The target is a GIY-YIG domain-containing protein from Cupriavidus. Its site combines a strand with neighbouring helices, where hydrophobic side chains lie among charged and polar ones.

Target sequence: MSADCAWYLYLLECNGDSIYTGITTDVARRFAEHQSGKGAKYTRSRKPIRVLGQMRFATKSEALKAEIEIKRMSSAQKRSFCAQLTLHDSEQPAK

Starting minibinder, 65 residues: YLLSPRMRGQIIDFLAFIRKAREAGERDFEVIFARFARARAEEYSREDLEQLYRIMRDYYLKWLQ

Predicted complex (target, then binder):
């Protein structure tokens, strides 16, 4: 059992100008589950369009705290959070 | 531009602090950050607080105020 399993806060842009916020250890798998209708009830009625952003945390506890704060944001604030603060987290050297 | 894992948590901690400060009626970033820095002086290094200030000042002034 790995003590270093990474947890991600992630935000999905969904139909109806809404943004879903969650945490997971595997964003790509979770996004695919939401797209196929096997995700949360919210995303079954508002299908996700894309991953808007994600942020890596070392522990689930940290990711949960982040989820709480981000869920309190307006859609506009969530978009600016993803655009300004998560790009540095998710970027790999492109080439 | 990689954020250290510690900085990610510090950003979220400060976002929570901002929310509470604004609920209490304070919207001035410099006042909010000064209060935060004092409250976290024993938990966060001076270097971390300085870096957090730079990151969050631009973000706050552009997006949160």
């Amino acid at each position: 059992m790995s003590a270093d399993c990474a947890w991600y806060l992630y935000l999905l842009e969904c139909n109806g100008d809404s943004i879903y916020t969650g945490i997971t250890t595997d964003v790509a798998r979770r996004f695919a589950e939401h797209q196929s209708g096997k995700g949360a009830k919210y995303t079954r009625s508002r299908k996700p369009i894309r991953v808007l952003g994600q942020m890596r945390f070392a522990t689930k506890s940290e990711a949960l705290k982040a989820e709480i704060e981000i869920k309190r944001m307006s859609s506009a604030q969530k978009r600016s959070f993803c655009a300004q603060l998560t790009l540095h987290d998710s970027e790999q050297p492109a080439k | 531009y990689l954020l250290s894992p510690r900085m990610r948590g510090q950003i979220i901690d400060f976002l929570a602090f901002i929310r509470k400060a604004r609920e209490a009626g304070e919207r001035d970033f410099e006042v909010i950050f000064a209060r935060f820095a004092r409250a976290r002086a024993e938990e966060y290094s001076r270097e971390d607080l300085e870096q957090l200030y730079r990151i969050m000042r631009d973000y706050y002034l552009k997006w949160l105020q």

The binder's first helix lies against target residues including Met55, Phe57 and Glu69, while its third helix meets target Ser80, Phe81 and Leu85. All structures and binding effects here are model predictions, so experiments might show something different.

## Step 1: Arg19Thr

The predicted effect of Arg19Thr is a large decrease in binding. In the first helix, arginine forms a salt bridge with target Glu69 and rests against target Arg72 despite their like charges. Threonine is short and neutral, and the variant cannot be placed reliably, suggesting that the salt bridge matters. The start remains the running best.

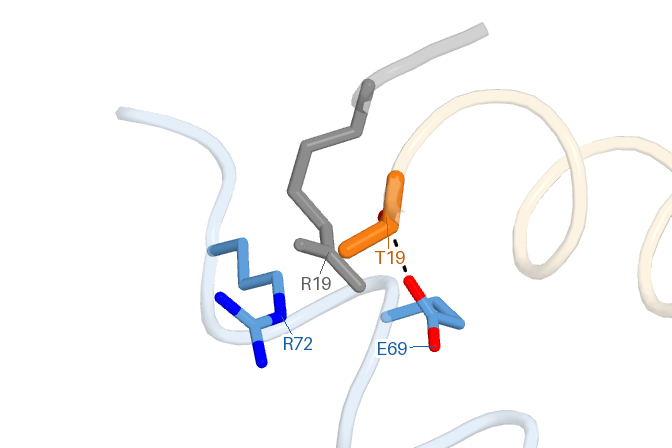
Arg19Thr beside target Glu69 and Arg72, with the old side chain gray, the new one orange and target residues blue. Only one of the repeated predictions is pictured each time, with dashes for its possible hydrogen bonds; some don't hold up in repeat predictions, and the text doesn't count them.

## Step 2: Ile12Trp

Under Ile12Trp, the interface is predicted to become far weaker. This first-helix isoleucine nestles among target Phe57, Ala66 and Phe81. With tryptophan, no dependable binding arrangement emerges, probably because the double ring is too bulky for that hydrophobic space. Isoleucine stays.

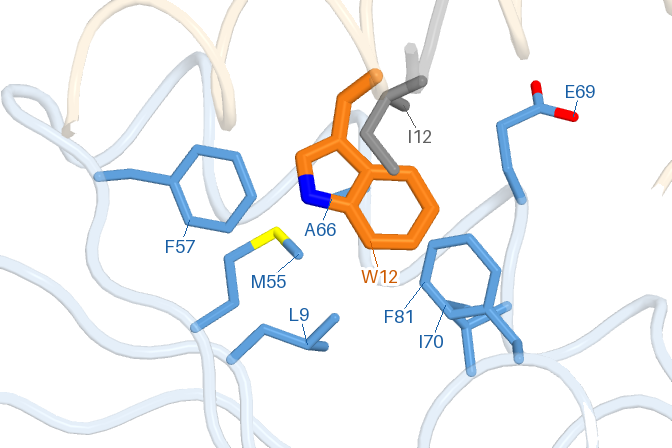
Ile12Trp among target residues including Phe57, Ala66 and Phe81.

## Step 3: Ala16Tyr

Relative to the running best, Ala16Tyr is expected to bind far worse. One helical turn beyond position 12, alanine sits against target Glu69. The tyrosine variant's placement is uncertain, but a gap that suits a methyl group may well lack room for a ring. The change is dropped.

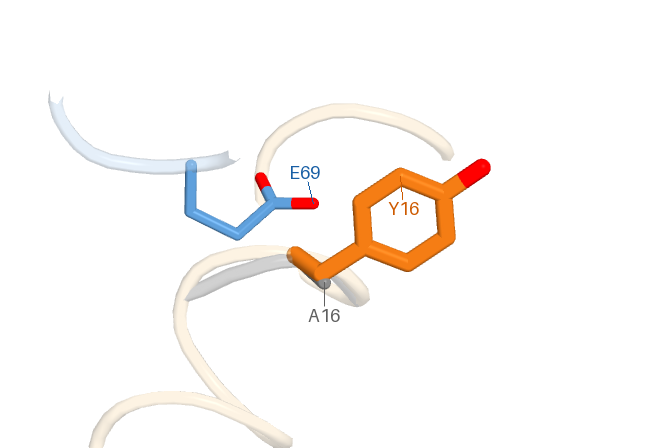
Ala16Tyr near target Glu69, with the variant overlaid on the earlier design's pose.

## Step 4: Arg8Asn

With Arg8Asn, predicted affinity is greatly improved over the running best. Near the beginning of the first helix, both residues touch target Met55 and hydrogen-bond to the backbone of target Arg56, but asparagine trades packing against Arg56 for target Phe57. Binder Pro5 now meets target Arg56 and Phe57, and binder Ile11 reaches target Phe81, although binder Tyr59 leaves target Leu85. A shorter side chain that keeps the hydrogen bond plausibly lets the helix settle closer. The change is carried forward.

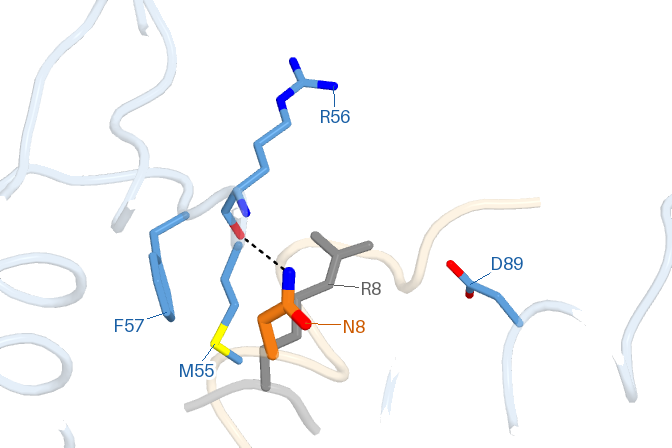
Arg8Asn with target Met55, Arg56, Phe57 and Asp89.

## Step 5: Gly9Val

Gly9Val improves modelled binding over the running best. Glycine only grazes target Phe57, whereas valine lies against both it and target Glu62. Nearby, binder Ile12 exchanges contact with target Lys65 for target Ile70. Adding a side chain likely fills unused space, and replacing flexible glycine may also steady the first helix. Valine is kept.

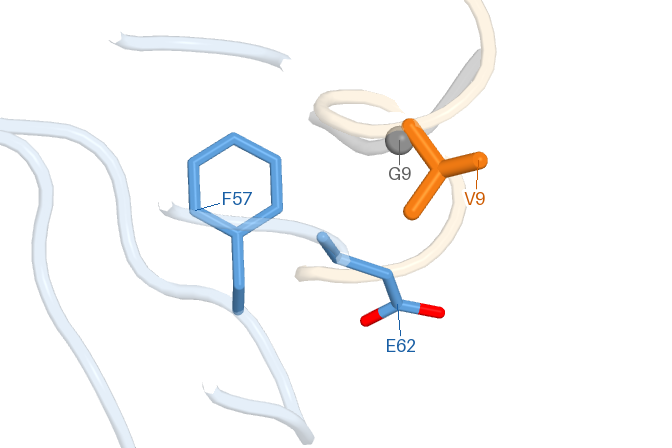
Gly9Val beside target Phe57 and Glu62.

## Step 6: Ile11Trp/Leu15Asn

For Ile11Trp/Leu15Asn, the computed result is a steep fall in binding. Both positions are in the first helix. Tryptophan keeps isoleucine's contacts with target Met55 and Phe81 and adds target Gln84 and Leu85. Leucine covers target Met73 and Phe81, but asparagine merely brushes Met73. Binder Trp63 also loses its hydrogen bonds to target Gln77 and Ser80. Lost hydrophobic packing, crowding by the new ring, or both could be responsible. Neither change is kept.

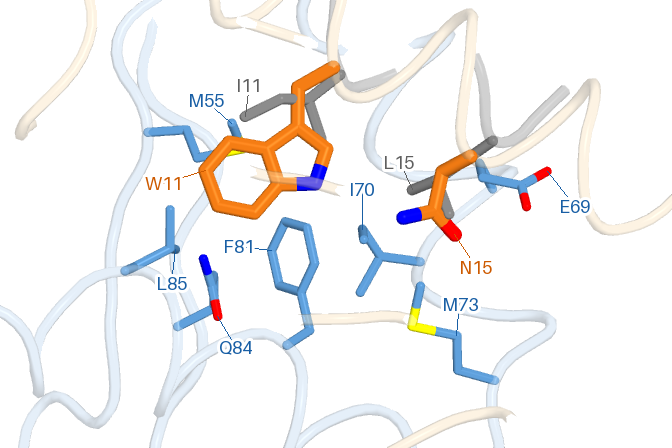
Ile11Trp/Leu15Asn with target residues including Met55, Met73, Phe81, Gln84 and Leu85.

## Step 7: Tyr59Trp

Under Tyr59Trp, the modelled interface becomes neither clearly stronger nor weaker. Either ring reaches from the third helix to target Met73, Ser80, Phe81 and Gln84. A hydrogen bond to the backbone of target Gln77 gives way to one with Ser80, and the backbone of binder Leu2 gains one to target Asp89. This looks like an even trade, and tyrosine stays.

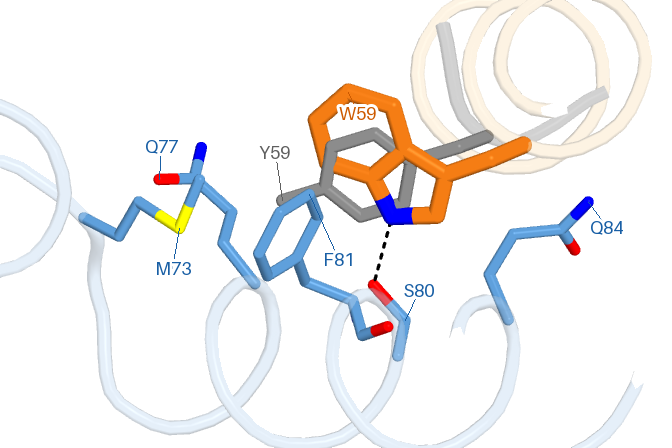
Tyr59Trp with target Met73, Gln77, Ser80, Phe81 and Gln84.

## Step 8: Ile11Ser

Compared with the running best, Ile11Ser is predicted to bind worse. Isoleucine leans on target Met55 and Phe81, while serine makes no lasting contact, and binder Tyr59 loses touch with target Gln84. Serine seems too small and polar to cover this hydrophobic patch, so isoleucine remains.

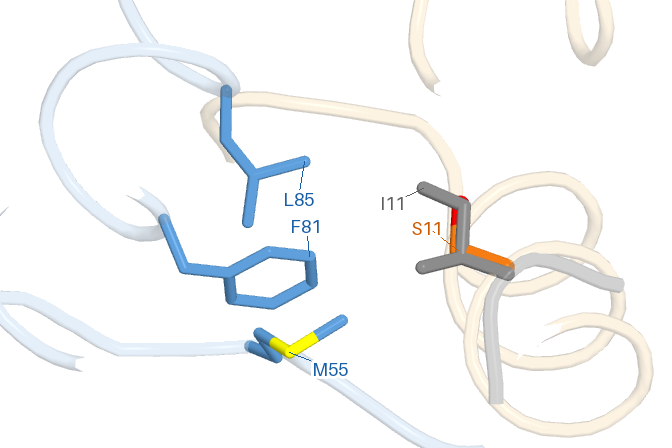
Ile11Ser near target Met55, Phe81 and Leu85.

## Step 9: Leu15Asn/Arg19Thr

With Leu15Asn/Arg19Thr, predicted affinity is sharply diminished. The binder shifts on the target. Position 15 moves from target Met73 and Phe81 to target Phe57, and position 19 gives up its salt bridge to target Glu69, only skimming target Ala58 and Glu62. Binder Ile12, Ala16 and Ile55 lose contacts too. Arg19Thr is already damaging alone in step 1, so the cost of Leu15Asn remains unknown. The pair is discarded.

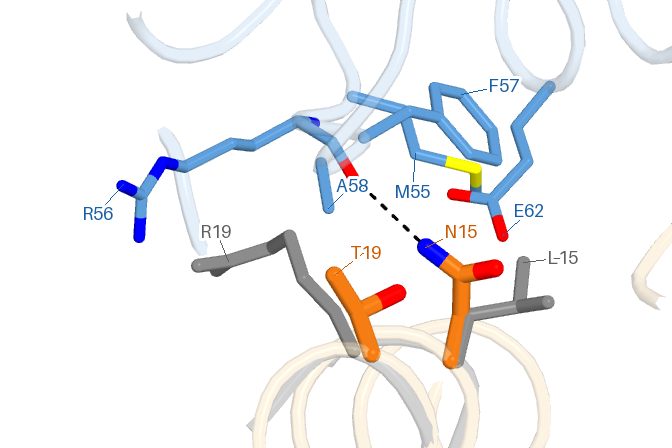
Leu15Asn/Arg19Thr near target Phe57, Ala58 and Glu62, with the old binder overlaid on the new pose.

## Step 10: Asn8Ile

With Asn8Ile, computed binding deteriorates severely. Asparagine touches target Met55 and Phe57 while hydrogen-bonding to the backbone of target Arg56; the isoleucine variant finds no convincing placement. Isoleucine is similar in size, but its side chain cannot form hydrogen bonds. Together with step 4, this suggests that the position needs both compactness and a polar group. Asparagine stays.

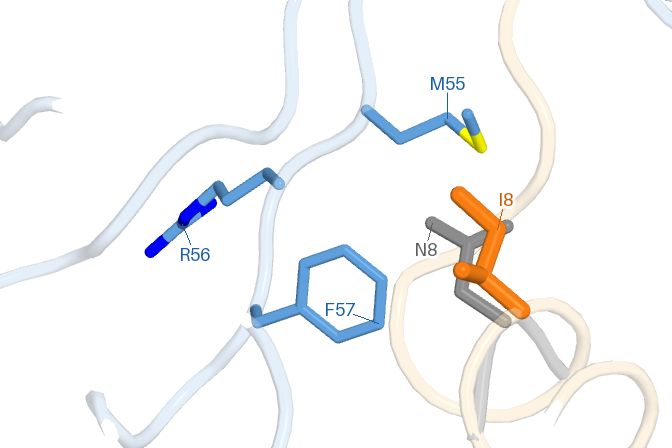
Asn8Ile beside target Met55, Arg56 and Phe57.

## Step 11: Tyr1Gln/Trp63Asn

The predicted effect of Tyr1Gln/Trp63Asn is an increase in binding. Position 1, in the opening loop, makes only glancing contact around target Asp89 before and after. In the third helix, asparagine keeps tryptophan's packing against target Gln77 and hydrogen bond to target Ser80, but gives up packing against target Ala76 and Ser80. Hydrogen bonds from binder positions 59 and 63 to Gln77 also disappear. These contacts do not explain the gain, and neither change can be credited alone. Both are carried forward.

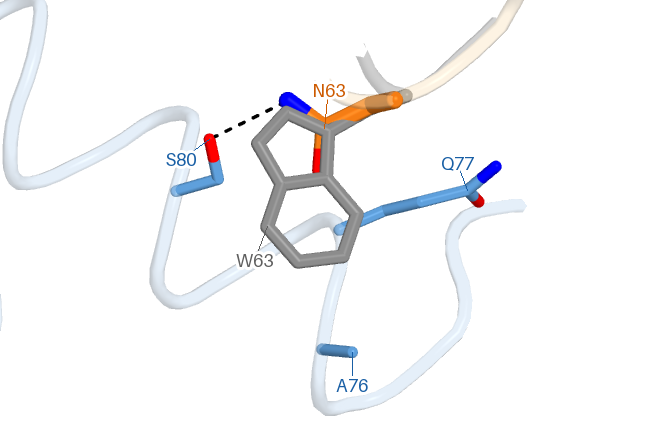
Trp63Asn with target Ala76, Gln77 and Ser80.

## Step 12: Gln1Pro

Under Gln1Pro, the interface is expected to stay about as strong. Glutamine hardly reaches target Asp89 and Gln92, and proline just brushes Asp89, so there appears to be little to lose at this terminus. Glutamine remains.

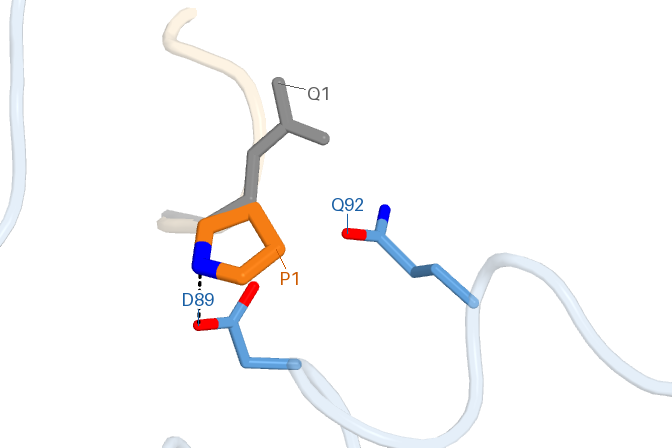
Gln1Pro near target Asp89 and Gln92.

## Step 13: Leu3Met

Relative to the running best, Leu3Met is predicted to bind about the same. In the opening loop, methionine preserves leucine's contact with target His88, reaches target Leu85 and hydrogen-bonds through its backbone to target Asp89. The extra contacts bring no clear benefit, perhaps because ordering a flexible side chain has a cost. Leucine stays.

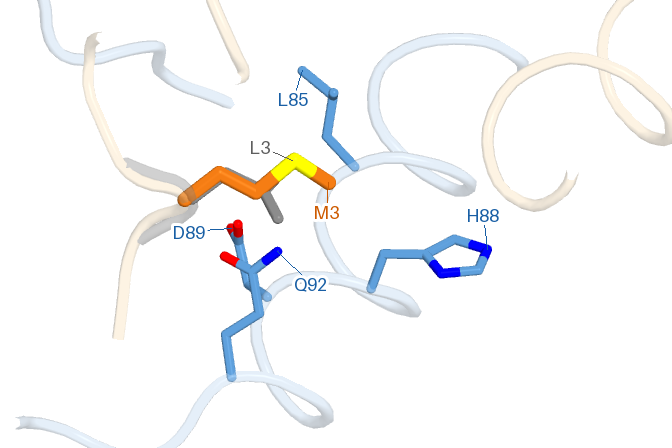
Leu3Met with target Leu85, His88, Asp89 and Gln92.

## Step 14: Asp28Pro/Tyr59Trp

With Asp28Pro/Tyr59Trp, predicted affinity is roughly retained. Loop position 28 has no sustained contact with the target as either residue. At position 59, tryptophan still covers target Met73, Ser80 and Phe81, and replaces packing against target Gln77 with a hydrogen bond to its backbone. Binder Leu15 gains contact with target Glu69, and binder Met56 with target Phe81. The two rings seem to do much the same job, and neither change is adopted.

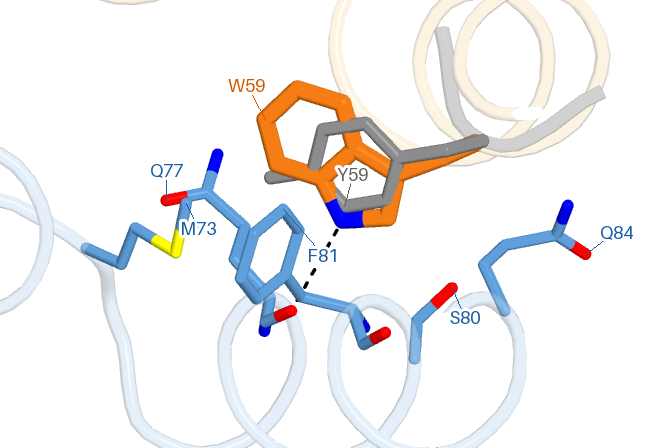
Tyr59Trp among target Met73, Gln77, Ser80, Phe81 and Gln84.

## Step 15: Gln1Glu/Ile55His

With Gln1Glu/Ile55His, modelled binding declines against the running best. Position 1 stays peripheral, now grazing target Leu87. In the third helix, Ile55 rests on target His88 and hydrogen-bonds through its backbone to target Gln84. Histidine leaves His88, lying against Gln84 and bonding to that residue's backbone, while binder Leu3 picks up target Leu85. The cause could be the lost packing or a negative charge near target Asp89; the pair cannot distinguish them. Both changes are dropped.

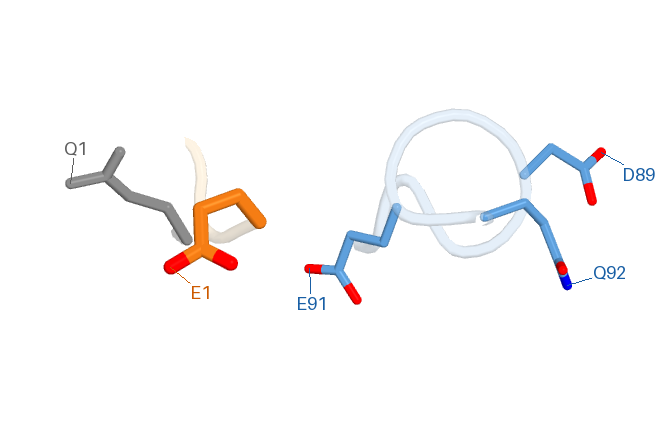
Gln1Glu near target Asp89, Glu91 and Gln92.

## Step 16: Tyr59His

For Tyr59His, the computed result is a decrease in binding. Tyrosine spans target Met73, Gln77, Ser80 and Phe81, whereas histidine meets only target Phe81 and Gln84. The backbone of binder Ile55 also loses its hydrogen bond to Gln84. The smaller, more polar ring probably covers this surface less well, and tyrosine is kept.

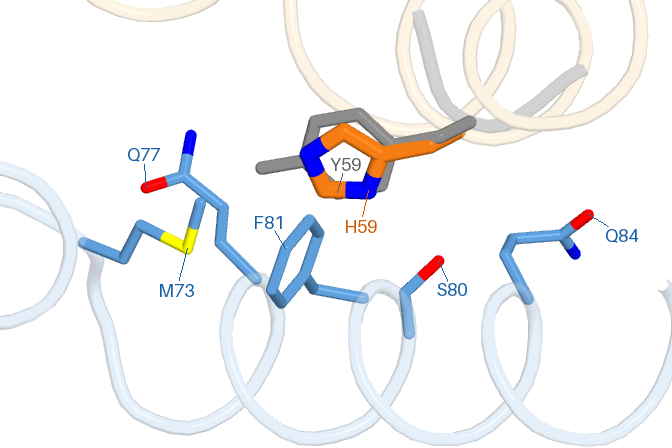
Tyr59His with target Met73, Gln77, Ser80, Phe81 and Gln84.

## Step 17: Tyr59Trp

Under Tyr59Trp, now made alone on the design from step 11, the predicted interface is about as strong as before. Tryptophan keeps target Met73, Ser80 and Phe81, adds target Gln84, and hydrogen-bonds to the backbone of target Gln77. Binder Leu15 and Met56 gain the same contacts as in step 14, and the matching outcome suggests that Asp28Pro matters little there. The running best is unchanged.

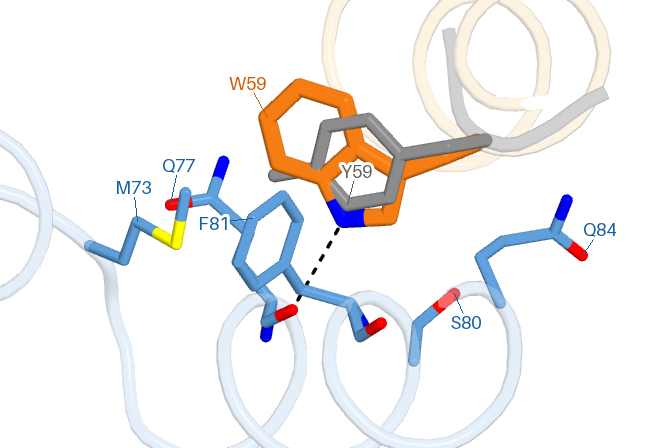
Tyr59Trp beside target Met73, Gln77, Ser80, Phe81 and Gln84.

## Step 18: Gln1Arg

Compared with the running best, Gln1Arg is expected to bind about equally well. Arginine could in principle pair with target Asp89, but like glutamine it only skims that residue, and no salt bridge appears. The terminus may be too mobile to hold one. Glutamine stays.

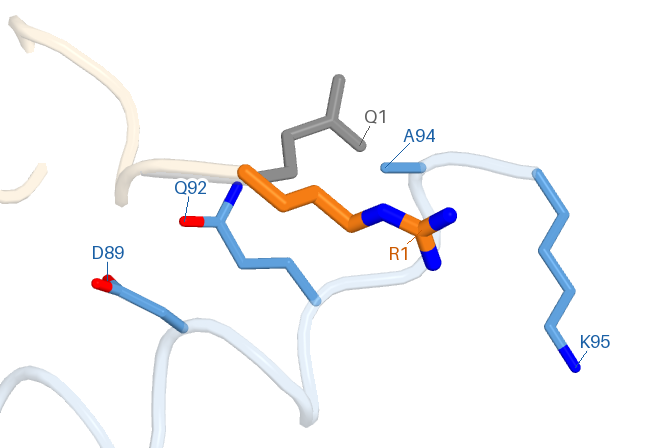
Gln1Arg near target Asp89, Gln92, Ala94 and Lys95.

## Step 19: Val9Trp

With Val9Trp, modelled affinity is essentially retained. Tryptophan keeps valine's contact with target Glu62 and swaps target Phe57 for target Lys65. The backbone of binder Asn63 gains a hydrogen bond to target Gln77, while binder Ile12 loses target Glu69. Position 9 apparently has room for a large ring but gains nothing from it, so valine remains.

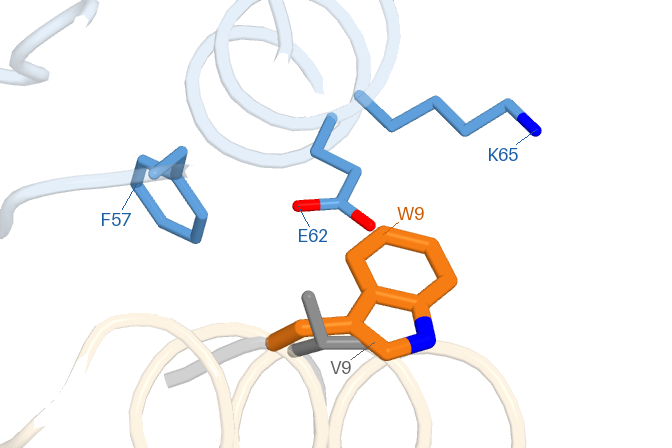
Val9Trp with target Phe57, Glu62 and Lys65.

## What the predictions favor

The best design overall carries Tyr1Gln/Arg8Asn/Gly9Val/Trp63Asn and is predicted to bind far better than the start, with a confidently modelled interface.

Final sequence: QLLSPRMNVQIIDFLAFIRKAREAGERDFEVIFARFARARAEEYSREDLEQLYRIMRDYYLKNLQ

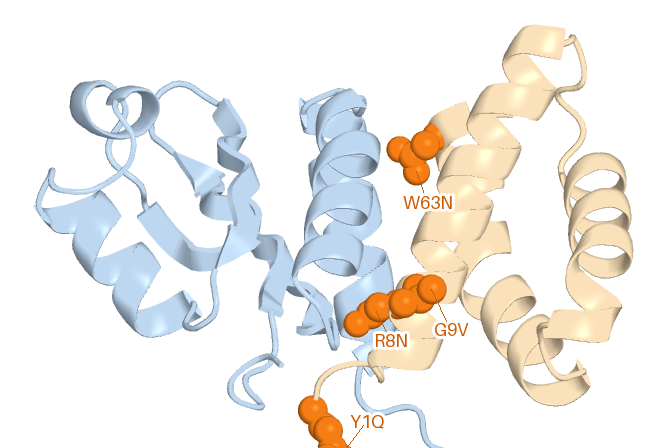
The whole final complex, with the target pale blue, the binder pale orange and side chains that differ from the start as orange spheres.

The predictions favor a closely fitted first helix. At binder position 8 they prefer asparagine, compact and able to hydrogen-bond to the target strand at Arg56, over long arginine or nonpolar isoleucine. Position 9 benefits from a side chain against target Glu62, with valine and tryptophan serving about equally. Binder Ile11, Ile12 and Leu15 cover the hydrophobic surface around target Met55, Phe57, Met73 and Phe81, although Leu15 is never changed alone. Small Ala16 and positively charged Arg19 on the binder both face target Glu69.

On the third helix, the predictions favor a large aromatic residue, tyrosine or tryptophan, at position 59 against target Met73, Ser80 and Phe81. Support for binder Ile55 and Asn63 comes only from paired changes. Binder loop positions 1, 3 and 28 appear more tolerant.

The changes to avoid, by these predictions, are bulky rings at binder positions 12 and 16, a small polar residue at 11, a smaller ring at 59, and any loss of the hydrogen bond at 8 or the salt bridge at 19.